# Side-chain requirements for a nanobody against a STAS domain

An alanine at the end of a helix is the most distinctive residue of this site on a STAS domain-containing protein: despite its small size, all three complementarity-determining regions (CDRs) of the starting nanobody meet it. A second helix and neighboring loop and strand residues complete the surface.

The target sequence is: MTVKFEKEPHARHTMIRVSGRLRSKHLDELKVQLAEAQPRIVLDLNGVTLVDIEIVRFLNDCEDAGVELLNCRPYIREWMIRENEREE

The starting nanobody, a VHH of 118 residues, is: EVQLVESGGGLVQPGGSLTLSCAASGSISSYNVLAWYRQAPGKKRELVAGIILGDIKKYMDSVKGRFTISRDNAKNSVYLQMNSLRAEDTAVYYCAAANGLYGDDAYWGQGTLVTVSS

This is the structural model for those sequences.
Amino acid sequence: MTVKFEKEPHARHTMIRVSGRLRSKHLDELKVQLAEAQPRIVLDLNGVTLVDIEIVRFLNDCEDAGVELLNCRPYIREWMIRENEREE
Amino acid sequence: EVQLVESGGGLVQPGGSLTLSCAASGSISSYNVLAWYRQAPGKKRELVAGIILGDIKKYMDSVKGRFTISRDNAKNSVYLQMNSLRAEDTAVYYCAAANGLYGDDAYWGQGTLVTVSS
């Protein structure tokens, strides 16, 4: 199963476009993309069709840290909200 | 609020090594950012190394391969191992903990001076 990351540097931010079925086994690669990005980071999730719970938790951590999430599908956003309410 | 105390600074010859430590007054495991910054006289404070989002390590270009950031959650401590030190590394080094990546909500230590000189 293939997930794709496309990094687009801009003057004031780095856009990381993600597409495919984003699962916990892709976390190491996603973290590499985040480590290489400029201080302001935008994740474009328009192409993400499927996630697992580990991804949901990581996306919440990203958003809490100031990463902007674009085009997140409603079911993913709903799941993120529920998981965030359970955090300790 | 967490209090951060840096230690380990000092005078060292070029090519030498130092380990900086940052002791926190409370748990560091919940912060999204743990970082070392430095500020030389007349310059802006700059990010040297950071641990973001749990375990992602970032380094400024000039220190890659020479410096290593690490953490010990049980000791509420953050470390910076500095090897192959150069005169340009001379600065006051600050430990920081924050929830945001951009430093707006950071807690800062008082700093520890590192001088690299013959």
């Amino acid at each position: 199963m293939t997930v794709k990351f496309e990094k687009e540097p801009h003057a004031r931010h780095t856009m990381i476009r993600v597409s495919g079925r984003l699962r916990s086994k892709h976390l190491d690669e996603l973290k590499v993309q985040l480590a290489e990005a400029q201080p302001r980071i935008v994740l474009d999730l328009n192409g993400v069709t499927l996630v697992d719970i580990e991804i949901v938790r990581f996306l919440n951590d990203c958003e809490d840290a100031g990463v902007e999430l674009l085009n997140c599908r409603p079911y993913i956003r709903e799941w993120m909200i529920r998981e965030n309410e359970r955090e300790e | 609020e967490v209090q951060l105390v840096e230690s380990g600074g000092g005078l060292v010859q070029p090519g030498g090594s130092l380990t900086l430590s940052c002791a926190a007054s409370g748990s560091i495991s919940s912060y999204n950012v743990l970082a070392w910054y430095r500020q030389a006289p007349g310059k802006k404070r700059e990010l040297v190394a950071g641990i973001i989002l749990g375990d992602i390590k970032k380094y400024m270009d000039s220190v890659k391969g020479r410096f290593t950031i690490s953490r010990d959650n049980a000791k509420n401590s953050v470390y910076l191992q500095m090897n192959s030190l150069r005169a340009e590394d001379t600065a006051v080094y600050y430990c920081a903990a924050a929830n945001g990546l951009y430093g707006d909500d950071a807690y800062w230590g008082q700093g520890t001076l590192v001088t690299v000189s013959s």

Numbering runs sequentially along each chain and follows no antibody scheme. All structures and binding outcomes here are predictions, unsupported by experimental measurement. Each mutant is made from, and compared with, the best design so far, called the template.

The alanine, target Ala65, initially contacts binder Asn32 in CDR1, Leu53 in CDR2 and Leu101 in CDR3. Binder Asp55, Ile56 and Lys58 face the helix bearing target Lys31, Leu34 and Ala35, while binder Tyr102 reaches the stretch from target Pro39 to Ile41.

## CDR2 and CDR3 across the two helices

Methionine in place of binder Lys58, in CDR2, is predicted to weaken binding. The lysine rests against target Ala35 and donates a hydrogen bond to the backbone of Ala37, whereas the mutant cannot be placed reliably on the target. Methionine offers a similarly flexible chain without a polar tip, which suggests that polarity matters beside this exposed backbone. The template is unchanged.

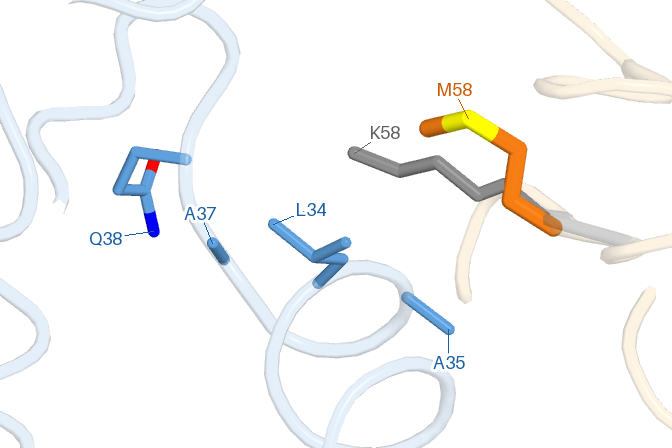
Methionine in place of binder Lys58, overlaid on the template's pose near target Ala35 and Ala37, with the old side chain gray, the new one orange and target residues blue. Each close-up shows one of several predicted models, with close polar atoms joined by dashes; only those that persist from model to model count as bonds in the text.

With tyrosine in place of binder Leu101, in CDR3, the mutant ranks far lower. Leucine lies against target Ala65, and the two share a main-chain hydrogen bond; with tyrosine, no dependable complex emerges. Since tyrosine has the same backbone groups, the likelier difficulty is fitting its ring. Leucine stays.

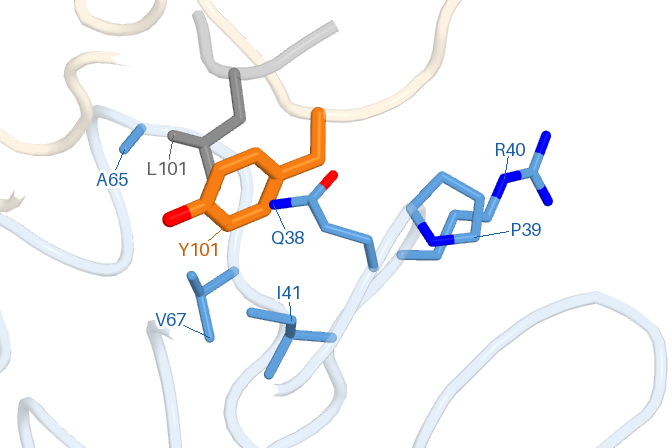
Tyrosine in place of binder Leu101, near target Pro39, Ile41, Ala65 and Val67.

Isoleucine in place of binder Leu53, together with glutamate in place of Ile56, gives a much poorer predicted binder and is not kept. In the template, Leu53 contacts target Phe58, Asp61, Cys62 and Ala65, and Ile56 covers target Lys31, Leu34 and Ala35. The mutant's position on the target is uncertain. Altered branching or a partly buried charge could each disturb this CDR2 packing, and their effects cannot be separated.

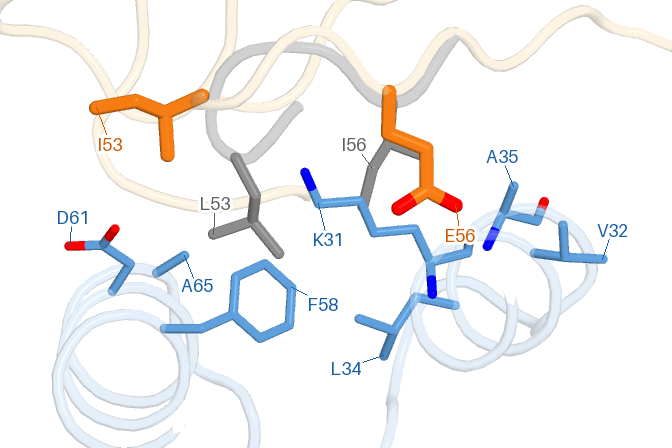
Isoleucine and glutamate in place of binder Leu53 and Ile56, overlaid on the template's pose near target Lys31, Leu34, Phe58 and Ala65.

Methionine in place of binder Lys57 leaves predicted binding about the same. Either residue only grazes target Ala35, so the charge at this CDR2 position appears to contribute little. The template keeps its lysine.

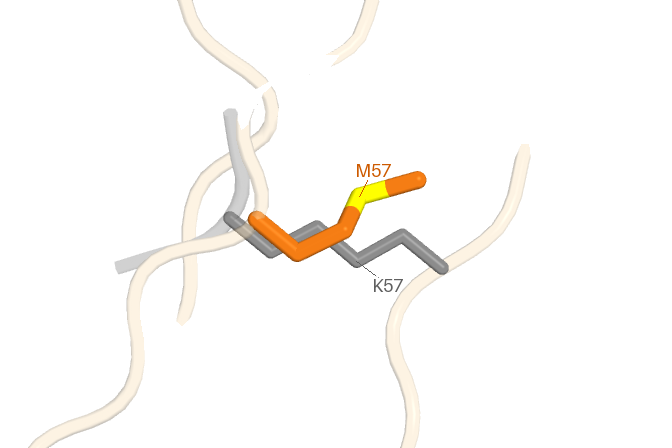
Methionine in place of binder Lys57, with no target residue near enough to be drawn.

Tyrosine in place of binder Gly100 is computed to be highly unfavorable. This CDR3 glycine makes only glancing contact with target Ala65, yet the mutant has no well-defined binding geometry. A rigid aromatic ring may be hard to accommodate at the helix end, and the substitution is dropped.

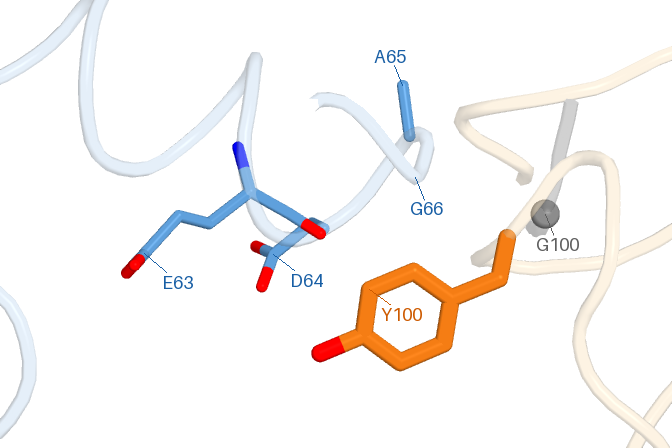
Tyrosine in place of binder Gly100, beside target Glu63, Asp64, Ala65 and Gly66.

Glycine in place of binder Tyr102 is far inferior by the score. The tyrosine lies against target Pro39, Arg40 and Gly66 and hydrogen-bonds to the backbone of Ile41; without it, the nanobody is not placed with confidence. This template, which is retained, seems to rely on the ring to steady CDR3.

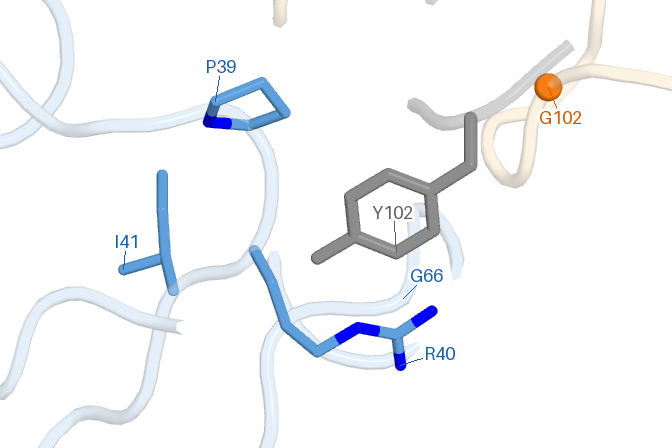
Glycine in place of binder Tyr102, overlaid on the template's pose near target Pro39, Arg40, Ile41 and Gly66.

## Exposed backbone at the helix ends

Arginine in place of binder Lys58 is predicted to strengthen binding, and this mutant becomes the template. Like lysine, arginine contacts target Ala35 and hydrogen-bonds to the backbone of Ala37. The unchanged contacts do not explain the gain, although the guanidinium group may offer better bonding geometry.

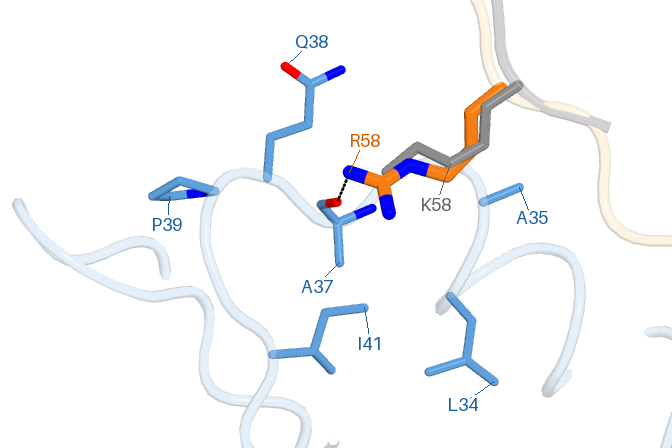
Arginine in place of binder Lys58, near target Ala35, Ala37 and Pro39.

A mutant with lysines in place of both binder Asn99 and Gly100 ranks higher and is carried forward. Within CDR3, position 99 still only brushes target Asp64 and Ala65, but Lys100 now packs against Ala65 and hydrogen-bonds to the backbone of Asp64. Binder Tyr102 also shifts its hydrogen bond from the backbone of target Ile41 to that of Gly66. Positive charge generally suits the free carbonyls at a helix's C-terminal end, though this pair alone cannot assign the credit.

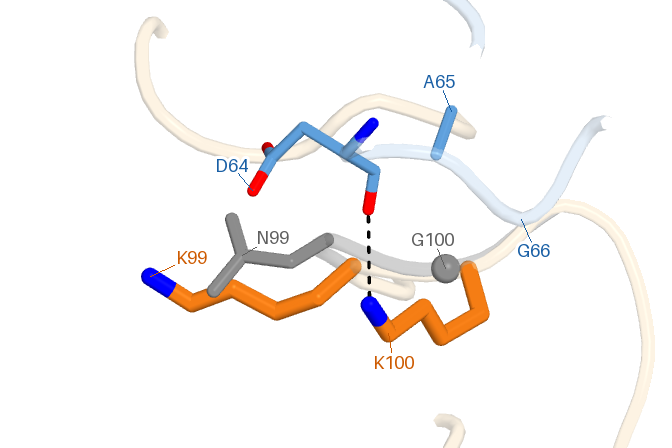
Lysines in place of binder Asn99 and Gly100, beside target Asp64, Ala65 and Gly66.

## The surroundings of target Asp64 and Ala65

Alanine in place of binder Leu101, combined with leucine in place of Tyr102, is predicted to weaken binding greatly. The original pair contacts target Ala65, Arg40 and Gly66, while the mutant yields no trustworthy arrangement. Shrinking both side chains may leave CDR3 too little packing surface, and neither substitution is kept.

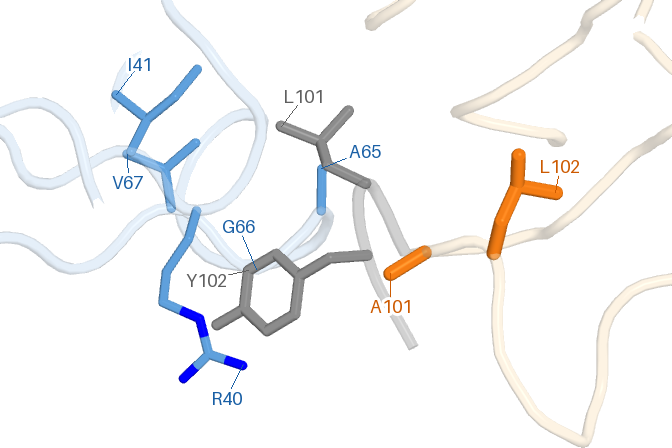
Alanine and leucine in place of binder Leu101 and Tyr102, overlaid on the template's pose near target Arg40, Ala65 and Gly66.

Aspartate in place of binder Asn32, in CDR1, makes a poorer predicted binder. In the current template, asparagine hydrogen-bonds to target Asp64 and touches Ala65. Aspartate preserves the packing but loses the bond, plausibly because it replaces a donor with a negative charge beside another carboxylate. The hydrogen bond of binder Tyr102 also moves from target Gly66 back to Ile41. Asparagine is retained.

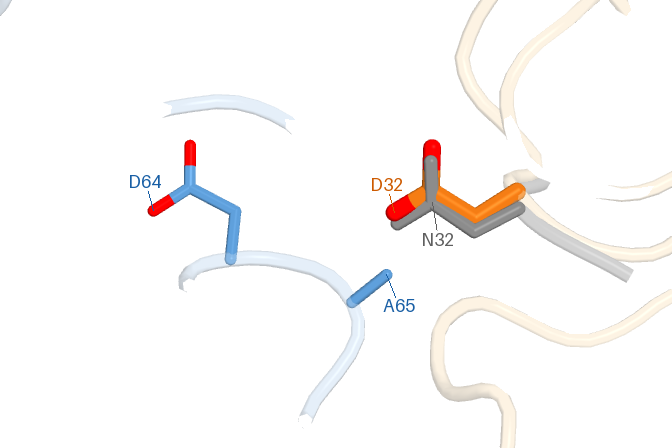
Aspartate in place of binder Asn32, beside target Asp64 and Ala65.

With methionine in place of binder Asn32 and leucine in place of Arg58, the mutant ranks far lower and is set aside. Its binding mode is unresolved. Neither new side chain can supply the former hydrogen bonds to target Asp64 and the Ala37 backbone, so lost polarity at either position could be responsible.

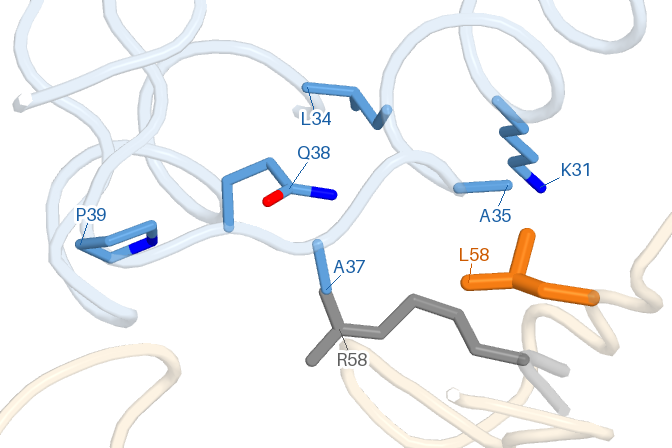
Leucine in place of binder Arg58, near target Leu34, Ala35 and Ala37.

Phenylalanine in place of binder Arg58, paired with isoleucine in place of Leu101, is computed to be strongly unfavorable, and the template stands. Phenylalanine loses the bond to target Ala37 and scarcely reaches Ala35, whereas isoleucine preserves both the packing and the main-chain bond with target Ala65. Binder Asn32 also loses its bond to target Asp64, and binder Tyr102 switches from the backbone of target Gly66 to Ile41. The contacts point toward position 58, without isolating it.

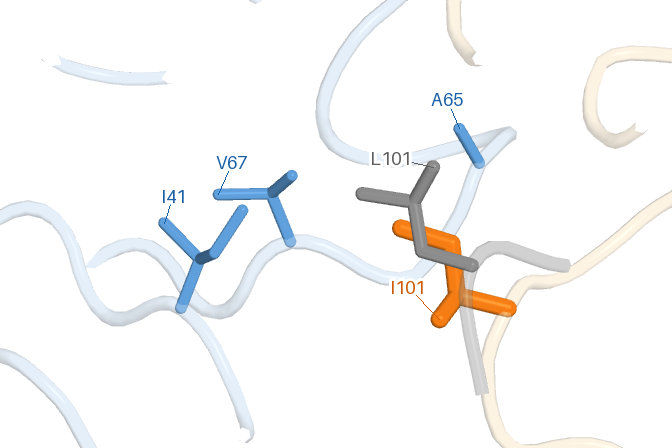
Isoleucine in place of binder Leu101, near target Ile41, Ala65 and Val67.

## CDR2 along the helix of target Lys31

Leucine in place of binder Ile56 is markedly inferior by the score. It still contacts target Lys31 and Ala35 but no longer reaches Leu34. Nearby, binder Ile52 gains contact with target Ala35, and binder Leu53 loses target Ala65. Because the two side chains are isomers, the result suggests that shape matters here beyond hydrophobicity. Isoleucine stays.

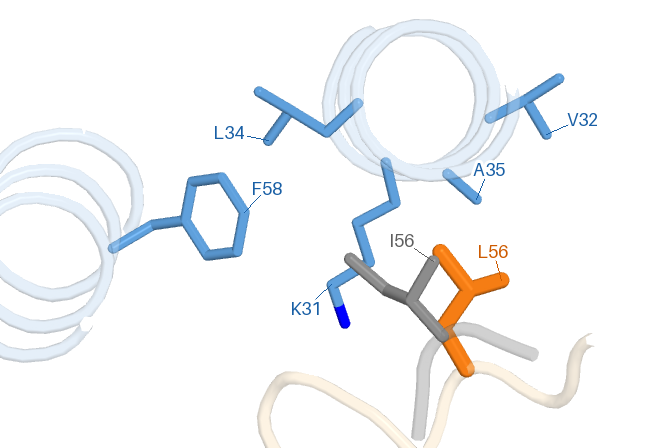
Leucine in place of binder Ile56, near target Lys31, Leu34 and Ala35.

Tyrosine in place of binder Asp55 is predicted to weaken binding sharply and is not adopted. Aspartate forms a salt bridge with target Lys31, which a neutral ring cannot reproduce, and the mutant finds no convincing placement. The charge pair probably helps to orient CDR2.

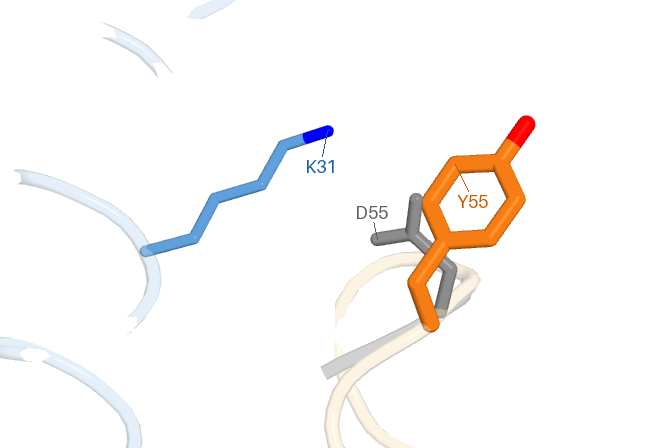
Tyrosine in place of binder Asp55, beside target Lys31.

Glutamine in place of binder Arg58 gives a better predicted binder, which becomes the template. It keeps the contact with target Ala35 but lacks the hydrogen bond to Ala37 in this model. Binder Asn32 loses its bond to target Asp64, binder Leu53 loses target Ala65, and binder Tyr102 exchanges the backbone of target Gly66 for that of Ile41. These changes do not account for the improvement, though they show that position 58 need not be charged.

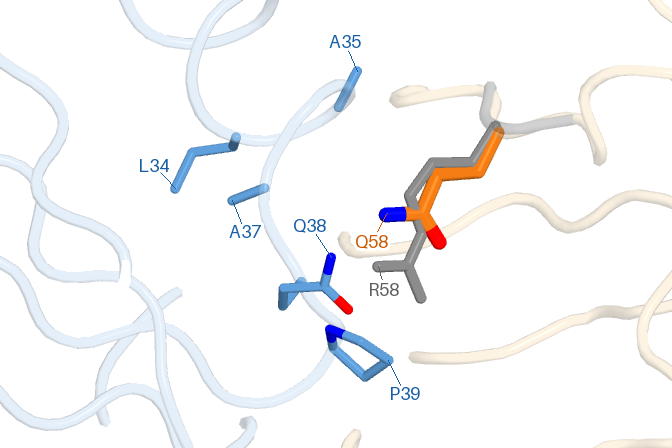
Glutamine in place of binder Arg58, near target Ala35, Ala37 and Gln38.

## CDR3 between target Pro39 and Ala65

Restoring glycine in place of binder Lys100 is computed to be unfavorable. The hydrogen bond to the backbone of target Asp64 disappears, and packing against Ala65 dwindles to a marginal contact. Since binder Lys99 is still present, this mutant isolates a contribution from Lys100, which the template keeps.

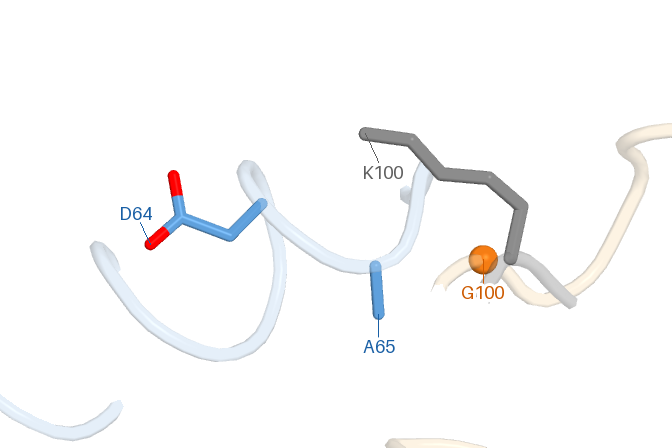
Glycine in place of binder Lys100, beside target Asp64 and Ala65.

Glycine in place of binder Tyr102, now tested in the current template, ranks about level with it. Contacts with target Arg40 and Gly66 and the bond to Ile41 vanish, while binder Leu53 regains target Ala65. The same substitution is very costly in the starting design, so the intervening changes at positions 58, 99 and 100 appear to make the ring dispensable. With no clear gain, the template is unchanged.

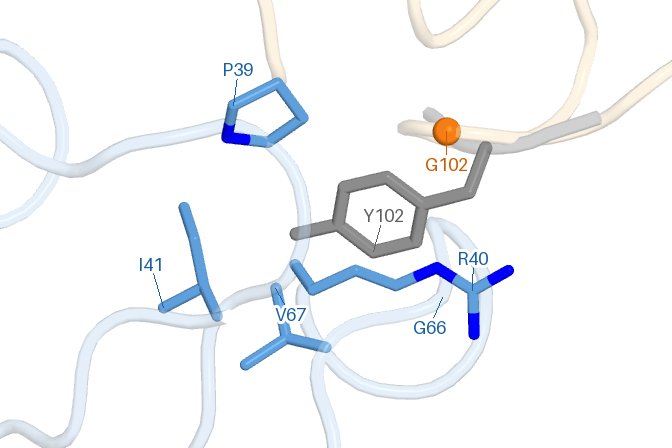
Glycine in place of binder Tyr102, near target Pro39, Arg40, Ile41 and Gly66.

A mutant combining isoleucine in place of binder Lys57, isoleucine in place of Leu101 and glycine in place of Tyr102 is superior by the score and becomes the template. Ile101 keeps the packing and main-chain bond with target Ala65 and adds contact with Pro39, which binder Gly102 only skims. Position 57 remains at the fringe of target Ala35. Binder Asn32 recovers its bond to target Asp64, and binder Leu53 gains target Asp61 and Ala65. Removing the ring may let the neighboring isoleucine settle closer, but no single substitution can be credited.

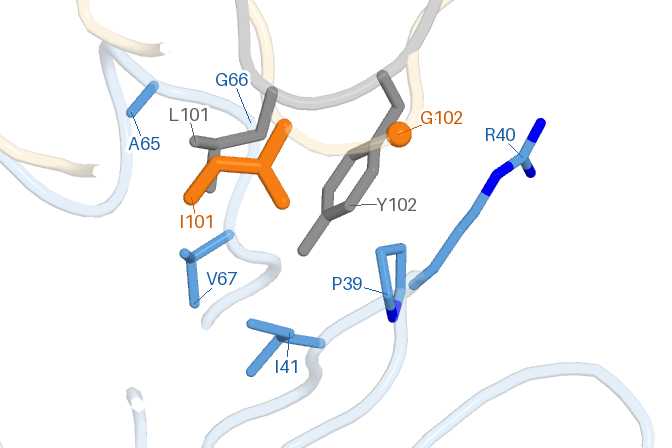
Isoleucine and glycine in place of binder Leu101 and Tyr102, near target Pro39, Ile41 and Ala65.

Isoleucine in place of binder Asn32, with tyrosine in place of Gly102, ranks far lower and is discarded. No reliable complex is obtained. Isoleucine cannot make asparagine's bond to target Asp64, and the restored ring might compete with binder Ile101 near target Pro39; either could explain the result.

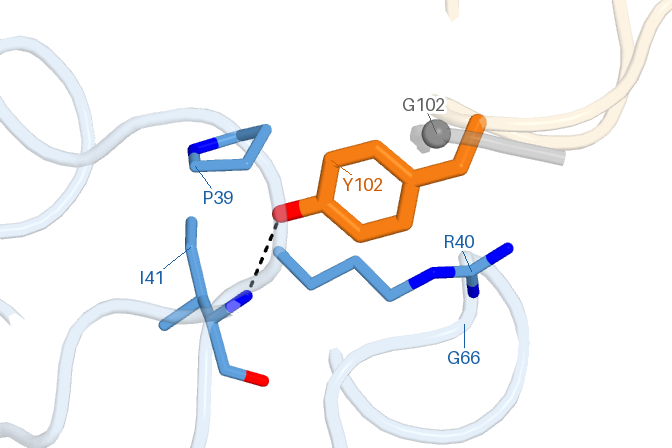
Tyrosine in place of binder Gly102, near target Pro39, Arg40, Ile41 and Gly66.

## The interface as a whole

The best design overall carries Ile57, Gln58, Lys99, Lys100, Ile101 and Gly102, and is a far better predicted binder than the starting nanobody. Its interface is modelled with confidence, and in this complex binder Gln58 hydrogen-bonds to the backbone of both target Ala35 and Ala37.

Its sequence is: EVQLVESGGGLVQPGGSLTLSCAASGSISSYNVLAWYRQAPGKKRELVAGIILGDIIQYMDSVKGRFTISRDNAKNSVYLQMNSLRAEDTAVYYCAAAKKIGGDDAYWGQGTLVTVSS

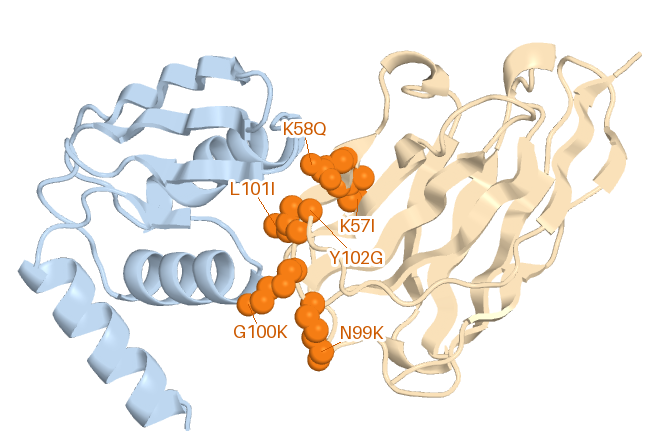
The whole final complex, with the target pale blue, the binder pale orange and side chains that differ from the start shown as orange spheres.

In CDR2, the predictions favor aspartate at binder position 55 opposite target Lys31, and isoleucine at 56 against target Leu34 and Ala35. Position 58 is best served by a polar hydrogen-bond donor, with glutamine ranking highest of those tried. Binder Leu53 supplies packing on the other helix, although it is never varied alone.

Around target Asp64 and Ala65, they favor asparagine at binder position 32, lysine at 100 to meet the exposed backbone, and a branched aliphatic residue at 101 that preserves the main-chain bond. Positions 57 and 99 make little contact. Position 102 depends on context: tyrosine matters in the starting design, whereas glycine serves once the other substitutions are present.

The predictions argue against aromatic rings at binder positions 55, 100 and 101, nonpolar residues at 58, a negative charge at 32, and even the seemingly conservative leucine at 56.